The target was the colicin D C-terminal domain-containing protein from bacteria.

Target sequence: MGAEGVFSKVAPATTKQLQKKFKHAEDFGVAGNYSPDNVKKFNLAVQNHLNAPGVKEISGTYRGSPVTFHTDASTGLTVIQNPNGSFLSGWKLNPQQLHHVLKDGKL

Starting minibinder sequence: NESERRERIIDLIEEIIETIIEYIILLIAYRRARRRGDREGARTARRMARQDRYYIRYLIRELRRALAQ

Here is the predicted structure of the unmutated complex.
Amino acid sequence: MGAEGVFSKVAPATTKQLQKKFKHAEDFGVAGNYSPDNVKKFNLAVQNHLNAPGVKEISGTYRGSPVTFHTDASTGLTVIQNPNGSFLSGWKLNPQQLHHVLKDGKL
Amino acid sequence: NESERRERIIDLIEEIIETIIEYIILLIAYRRARRRGDREGARTARRMARQDRYYIRYLIRELRRALAQ
């Protein structure tokens, strides 16, 4: 059972990053405006994505810094994870972004 | 303590400024998408800009609380 990449609980720094990146939450199926409750739903959607079967785990770089991409190649939906496992960002990649991540591990 | 409070106030101001800049960029992206007929891109930019407005409102409330201490 792969437990890596699953957030066991929301840390303050992780919560702030989810708040900052909430503008992407609709790509993960979270409807509605920013609110503390909807940030919790966003966190759950991110966790579910990280654990979903068929999501590809790709070691690479984001703006020159090492990250792990968790990409659904069929939809482009991607979570980007810092080396320490914390959430960095995520969104539904456009076709060019998806190609670069899948081919070169770069975004 | 006062040092931690000052740091929090500065952090809040910086985040507000950064979010306002992002909001302006999204408005520009919205206008460009509209001009090229990209309805999906325009809708996405407007939605993200709206979320930045809600986040700015939250940050301002937090700043007012910190200043009131």
């Amino acid at each position: 059972m792969g437990a890596e990449g699953v957030f066991s609980k929301v840390a303050p720094a992780t919560t702030k990053q989810l708040q900052k990146k909430f503008k992407h939450a609709e790509d993960f199926g979270v409807a509605g405006n920013y609110s503390p409750d909807n940030v919790k739903k966003f966190n759950l959607a991110v966790q579910n994505h990280l654990n979903a079967p068929g999501v590809k785990e790709i070691s690479g770089t984001y703006r020159g810094s090492p990250v792990t991409f968790h990409t659904d190649a069929s939809t482009g939906l991607t979570v980007i994870q810092n080396p320490n496992g914390s959430f960095l960002s995520g969104w539904k990649l456009n076709p060019q972004q998806l190609h670069h991540v899948l081919k070169d591990g770069k975004l | 303590n006062e040092s931690e409070r000052r740091e929090r106030i500065i952090d809040l101001i910086e985040e507000i400024i950064e979010t306002i800049i992002e909001y302006i960029i999204l408005l520009i992206a919205y206008r460009r998408a509209r001009r090229r007929g990209d309805r999906e891109g325009a809708r996405t930019a407007r939605r993200m800009a709206r979320q930045d407005r809600y986040y700015i409102r939250y940050l301002i409330r937090e700043l007012r609380r910190a200043l009131a201490q």

Nothing was measured at the bench; all structures and effects on binding were predicted by a model.

Step 1 was E22K+M48I, in the binder's first and second helices respectively. The starting design, serving as the baseline, could not be placed reliably on the target, so neither old residue had known partners. Per the model, the pair probably impaired recognition of the target. The variant had no reliable placement either, leaving no contacts to explain the decline, and it was dropped.

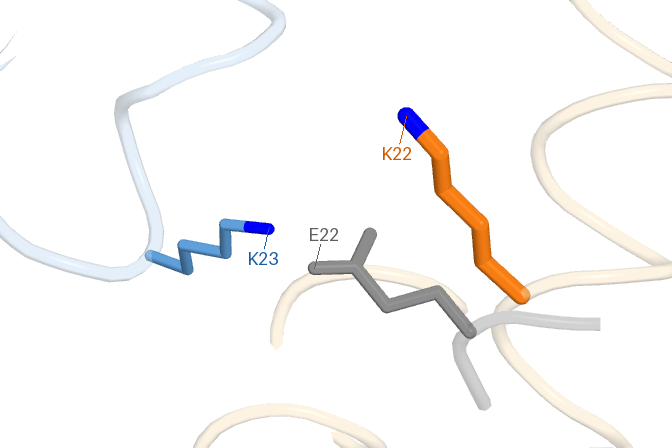
E22K near target K23, with the old side chain in gray, the new one in orange and target residues in blue. These views use one predicted model apiece and draw its polar contacts as dashes; the text follows the consensus of the predictions, so the two can differ.

Step 2, E15Q+R50Y, removed a charge from each helix, again at positions without established contacts. The variant was predicted to be about as good a binder as the baseline. Its position on the target remained uncertain, and neither substitution was kept.

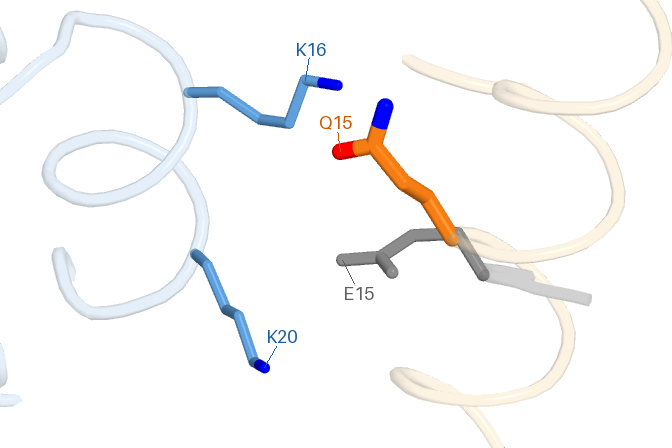
E15Q with target K16 and K20.

Step 3, Q51N+Y55E, shortened an amide and swapped an aromatic ring for an acid, both in the second helix and both without known partners. The modelled interaction lost strength against the baseline. No trustworthy arrangement emerged to show why, and the starting design stayed.

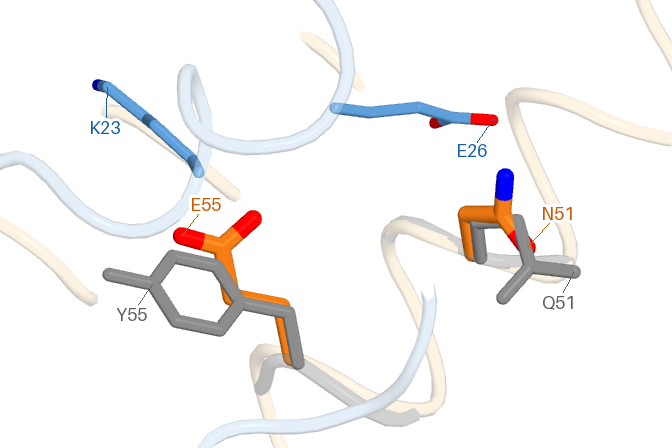
Q51N+Y55E with target K23 and E26, the old binder laid onto the new pose.

Step 4, R47K+R50A, replaced two second-helix arginines whose contacts were likewise undefined. This was expected to weaken the complex. With the binding geometry still unresolved, the loss could not be traced to either position, and the pair was discarded.

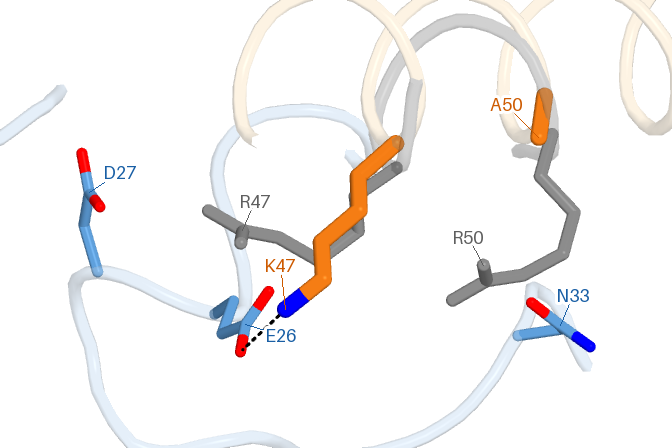
R47K+R50A with target E26, D27 and N33.

Step 5 made E15I alone, putting a branched hydrocarbon in place of a first-helix acid with no assigned partner. Predicted binding suffered. The binder still found no definite position, so no contact accounted for the result, and E15 remained.

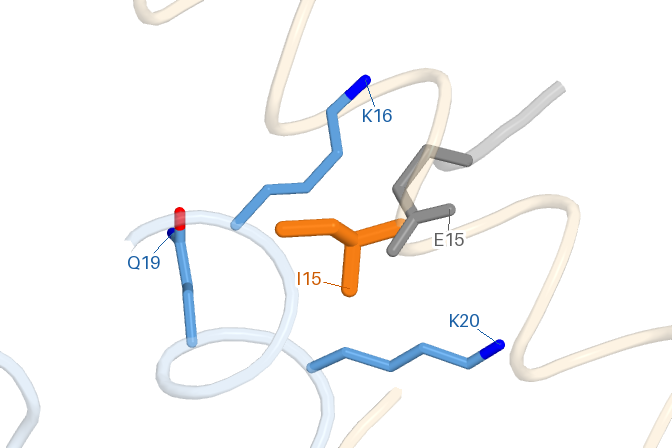
E15I with target K16, Q19 and K20.

Step 6, E22D, kept the charge of the unplaced first-helix glutamate but shortened it by one methylene. Once it was made, the predicted interaction was greatly strengthened. The binder now sat in a well-defined position, with D22 forming a salt bridge to target K23. Since glutamate carries the same charge, geometry was the likely difference: the shorter, less flexible aspartate may have held its carboxylate where the lysine could meet it. E22D entered the baseline.

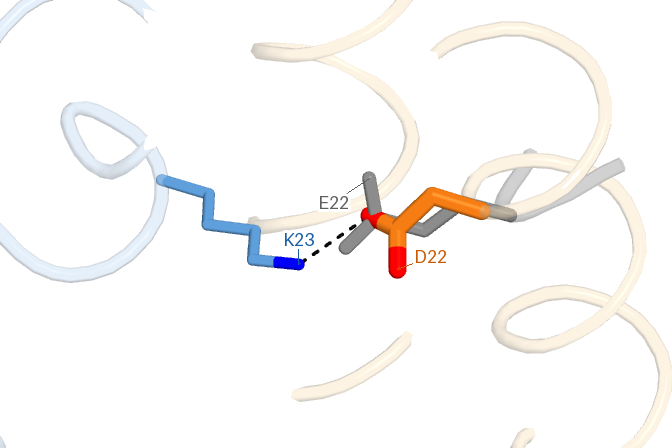
E22D with target K23.

Step 7 was E18Q+Q51L. In the baseline, binder E18 formed a salt bridge with target K20. Binder Q51 lay against target F22, K23 and N33, hydrogen bonding to N33 and to the backbone of G32 and Y34. Per the model, the pair probably impaired recognition severely, and it was dropped. The defined placement vanished. Glutamine cannot form a salt bridge and a leucine side chain cannot hydrogen bond, so either loss could have been responsible.

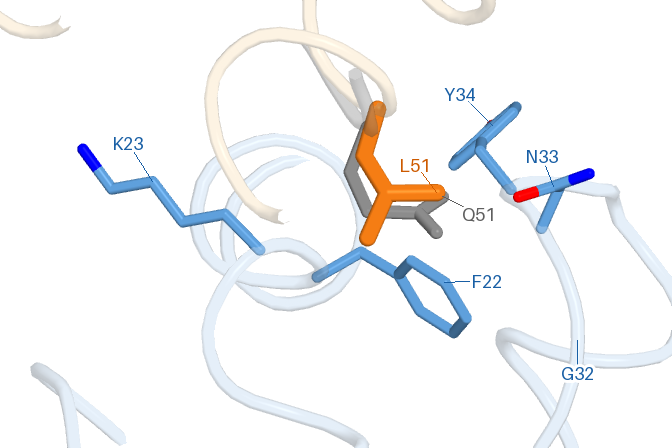
Q51L with target F22, K23, G32, N33 and Y34, the variant laid onto the earlier design's pose.

Step 8 was M48D+Y54F, both in the second helix. M48 had rested against target K23 and H24, while Y54 touched target N33 and hydrogen bonded to it. The variant was predicted to be a much worse binder than the baseline. It could no longer be docked with confidence. Aspartate may have been too short to cover the methionine's surface, and phenylalanine lacked the tyrosine's hydroxyl, but the two effects could not be separated. Neither substitution was kept.

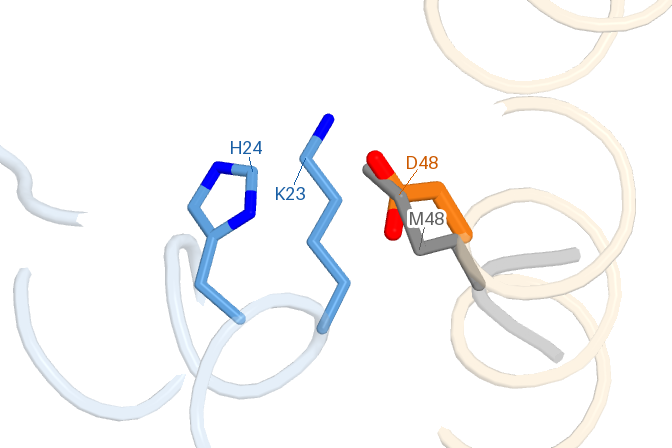
M48D with target K23 and H24.

Step 9 was M48E+Y55R. M48 again started against target K23 and H24, and binder Y55 lay on target Q19, K20 and Y34. The modelled interaction gained strength over the baseline. E48 stayed against K23 and added a hydrogen bond to H24, while R55 touched the same residues as the tyrosine had. Glutamate plausibly combined methionine's reach with a polar tip suited to the histidine, although the credit belonged to the pair. Both joined D22 in the baseline.

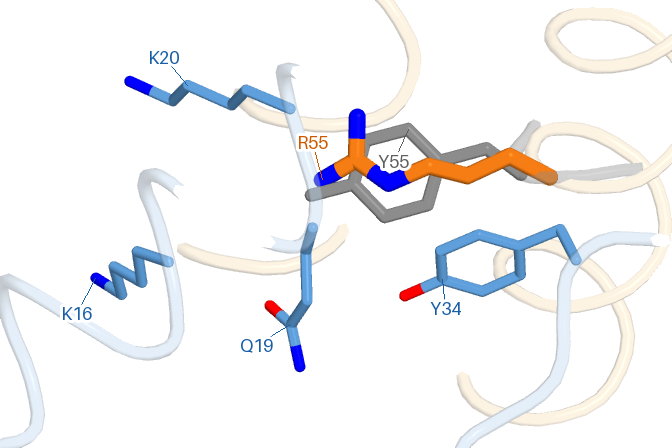
Y55R with target K16, Q19, K20 and Y34.

Step 10 was R47F+E48Q. Binder R47 had formed salt bridges with target E26 and D27, and its neighbour E48 contacted target K23 and H24. The pair was expected to weaken the complex greatly. F47 still touched E26 and Q48 still touched K23, but the salt bridges and the H24 hydrogen bond were gone. Further along the helix, Q51 lost its bond to the target's G32 backbone and Y54 its bond to N33. Contact without complementary charge apparently did not hold this stretch in place, and the baseline stood.

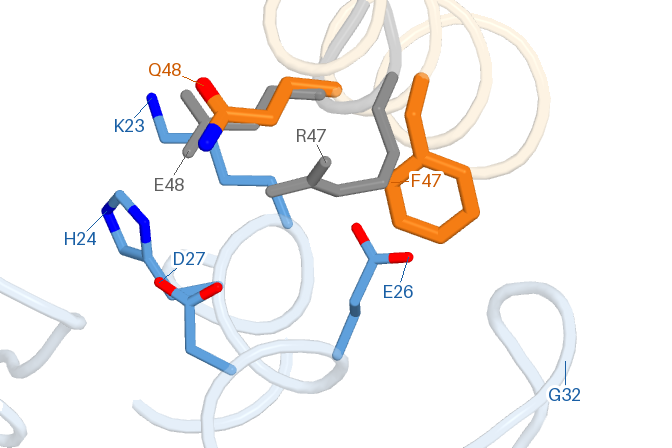
R47F+E48Q with target K23, H24, E26, D27 and G32.

Step 11 made R55I alone, at the arginine lying across target Q19, K20 and Y34. Predicted binding suffered badly. I55 kept Q19 and Y34 but no longer reached K20, and a new hydrogen bond from binder E15 to target Q19 did not compensate. Tyrosine and arginine both extend far and end in flat groups with polar atoms, so the short, β-branched isoleucine probably fitted this surface less well. R55 was retained.

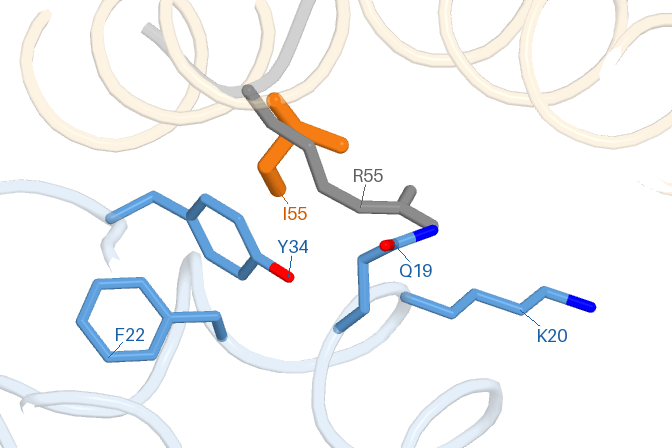
R55I with target Q19, K20, F22 and Y34.

Step 12, E15S+D22Q, changed two first-helix acids. E15 had only grazed target K16, whereas D22 held the salt bridge to target K23. With both made, the predicted interaction was severely undermined. The binder lost its settled position, and the pair was rejected. Removal of the aspartate was the likelier cause, given what it had done alone in step 6, although a contribution from S15 could not be excluded.

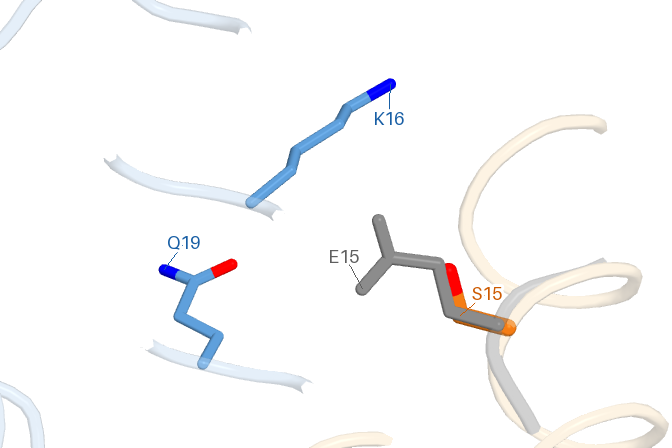
E15S with target K16 and Q19, the variant laid onto the earlier design's pose.

Step 13, E18D+E48D, shortened the glutamate paired with target K20 and the one contacting target K23 and H24. Per the model, this probably did great harm to recognition. D18 made no lasting contact, and D48 touched K23 without bonding to H24. The salt bridge from binder R47 to target E26 and the hydrogen bond from binder Q51 to target N33 also disappeared. Charge was unchanged, which pointed to insufficient reach: the shortening that had helped at position 22 was no general rule. Both glutamates stayed.

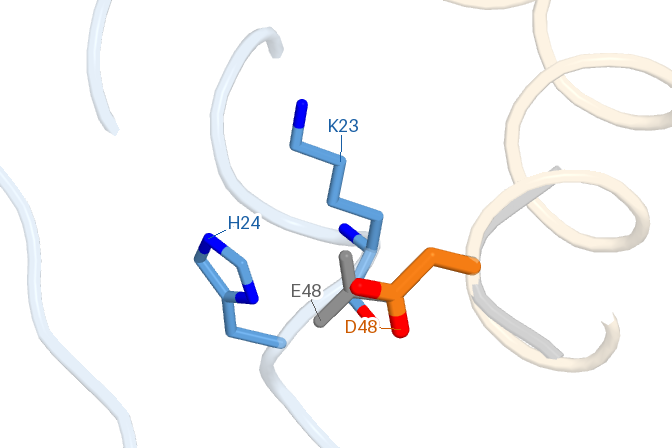
E48D with target K23 and H24.

Step 14 was E48I+Y54R, replacing the binder's hydrogen-bonding partners for target H24 and N33 respectively. The variant was predicted to be a far worse binder than the baseline. No dependable binding geometry remained. Isoleucine could not bond to the histidine, and a flexible arginine may have been a poor stand-in for a ring beside N33, though neither was tested alone. The baseline was unchanged.

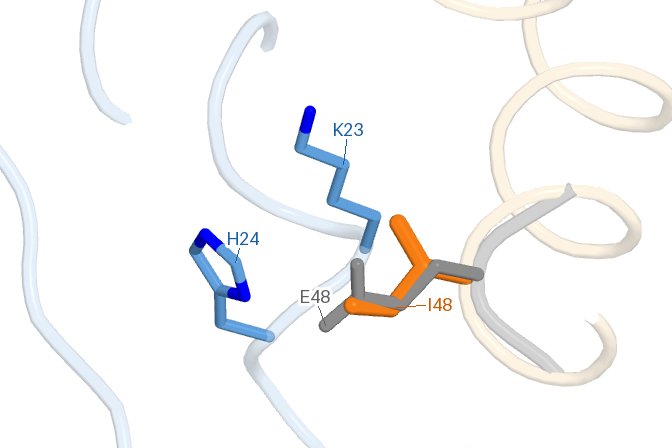
E48I with target K23 and H24, the variant laid onto the earlier design's pose.

Step 15 was E48R+Q51I. E48 had contacted target K23 and H24, and Q51 had been nestled among target F22, K23 and N33, hydrogen bonding to the G32–Y34 loop. The modelled interaction lost a great deal of strength. R48 touched K23 and H24 and even gained a salt bridge to target D27, while I51 kept the glutamine's packing partners. However, neither retained its predecessor's hydrogen bonds, and binder Y54 lost its bond to N33. Those losses seemingly outweighed the new salt bridge, and the pair was dropped.

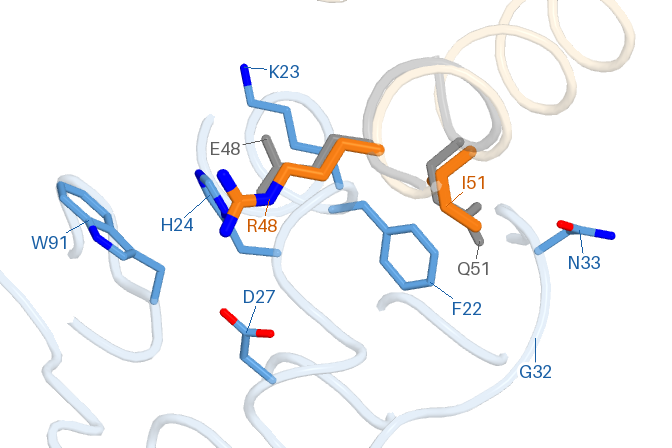
E48R+Q51I with target F22, K23, H24, D27, G32, N33 and W91.

Step 16 was E15D+Y54H. Binder E15 had made only glancing contact with target K16, and Y54 both touched and hydrogen bonded to target N33. The pair was expected to strengthen the complex. D15 formed a salt bridge with K16, and H54 preserved both kinds of contact with N33, although binder Q51 gave up its own hydrogen bond to that residue. The new salt bridge was a plausible source of the gain, with histidine still supplying a polar ring, but neither substitution was isolated. Both were kept.

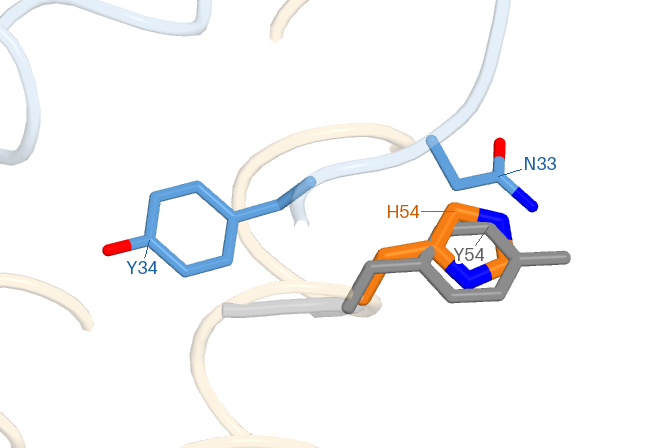
Y54H with target N33 and Y34.

The best design overall was the variant from step 16, carrying E15D+E22D+M48E+Y54H+Y55R. It had a confidently modelled interface and was predicted to bind far better than the starting design.

Final sequence: NESERRERIIDLIEDIIETIIDYIILLIAYRRARRRGDREGARTARREARQDRHRIRYLIRELRRALAQ

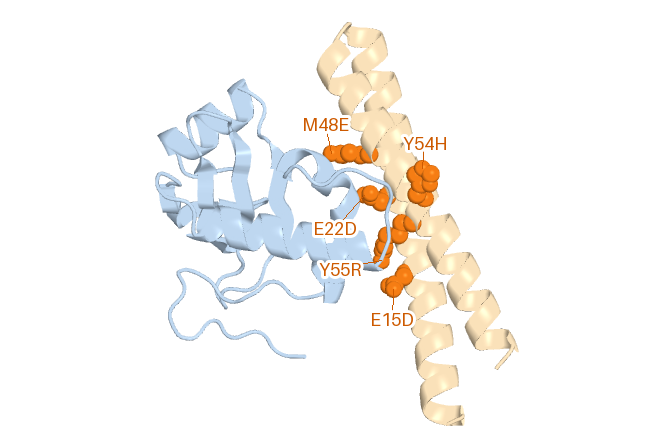
The whole final complex, with the target in pale blue, the binder in pale orange and side chains that differ from the start as orange spheres.

Taken together, the predictions favored acids on the binder's first helix facing the target's lysines: aspartate at 22 for K23, the only gain traced to a single substitution, and aspartate at 15 for K16. Both variants that replaced binder E18 fared poorly, although each carried another change and its salt bridge to K20 was not among the final contacts.

On the second helix, they favored arginine at 47 for target E26 and D27, and glutamate at 48 to lie along K23 and bond to H24. Position 51 suited glutamine, whose amide bonded to the target backbone at G32 and Y34, and position 54 suited a hydrogen-bonding ring beside N33. Position 55 called for a long side chain such as arginine, which in the final design lay on target Q19 and Y34 and bonded to the Q19 backbone. Binder Y58 rested against target Y34 and P36 but was never varied.

The changes to avoid, judging mostly from paired substitutions, were replacing D22, shortening E18 or E48, and putting purely hydrophobic side chains at 47, 51, 54 or 55. In these predictions, the target rewarded charged and hydrogen-bonding groups on side chains of just the length needed to meet their partners.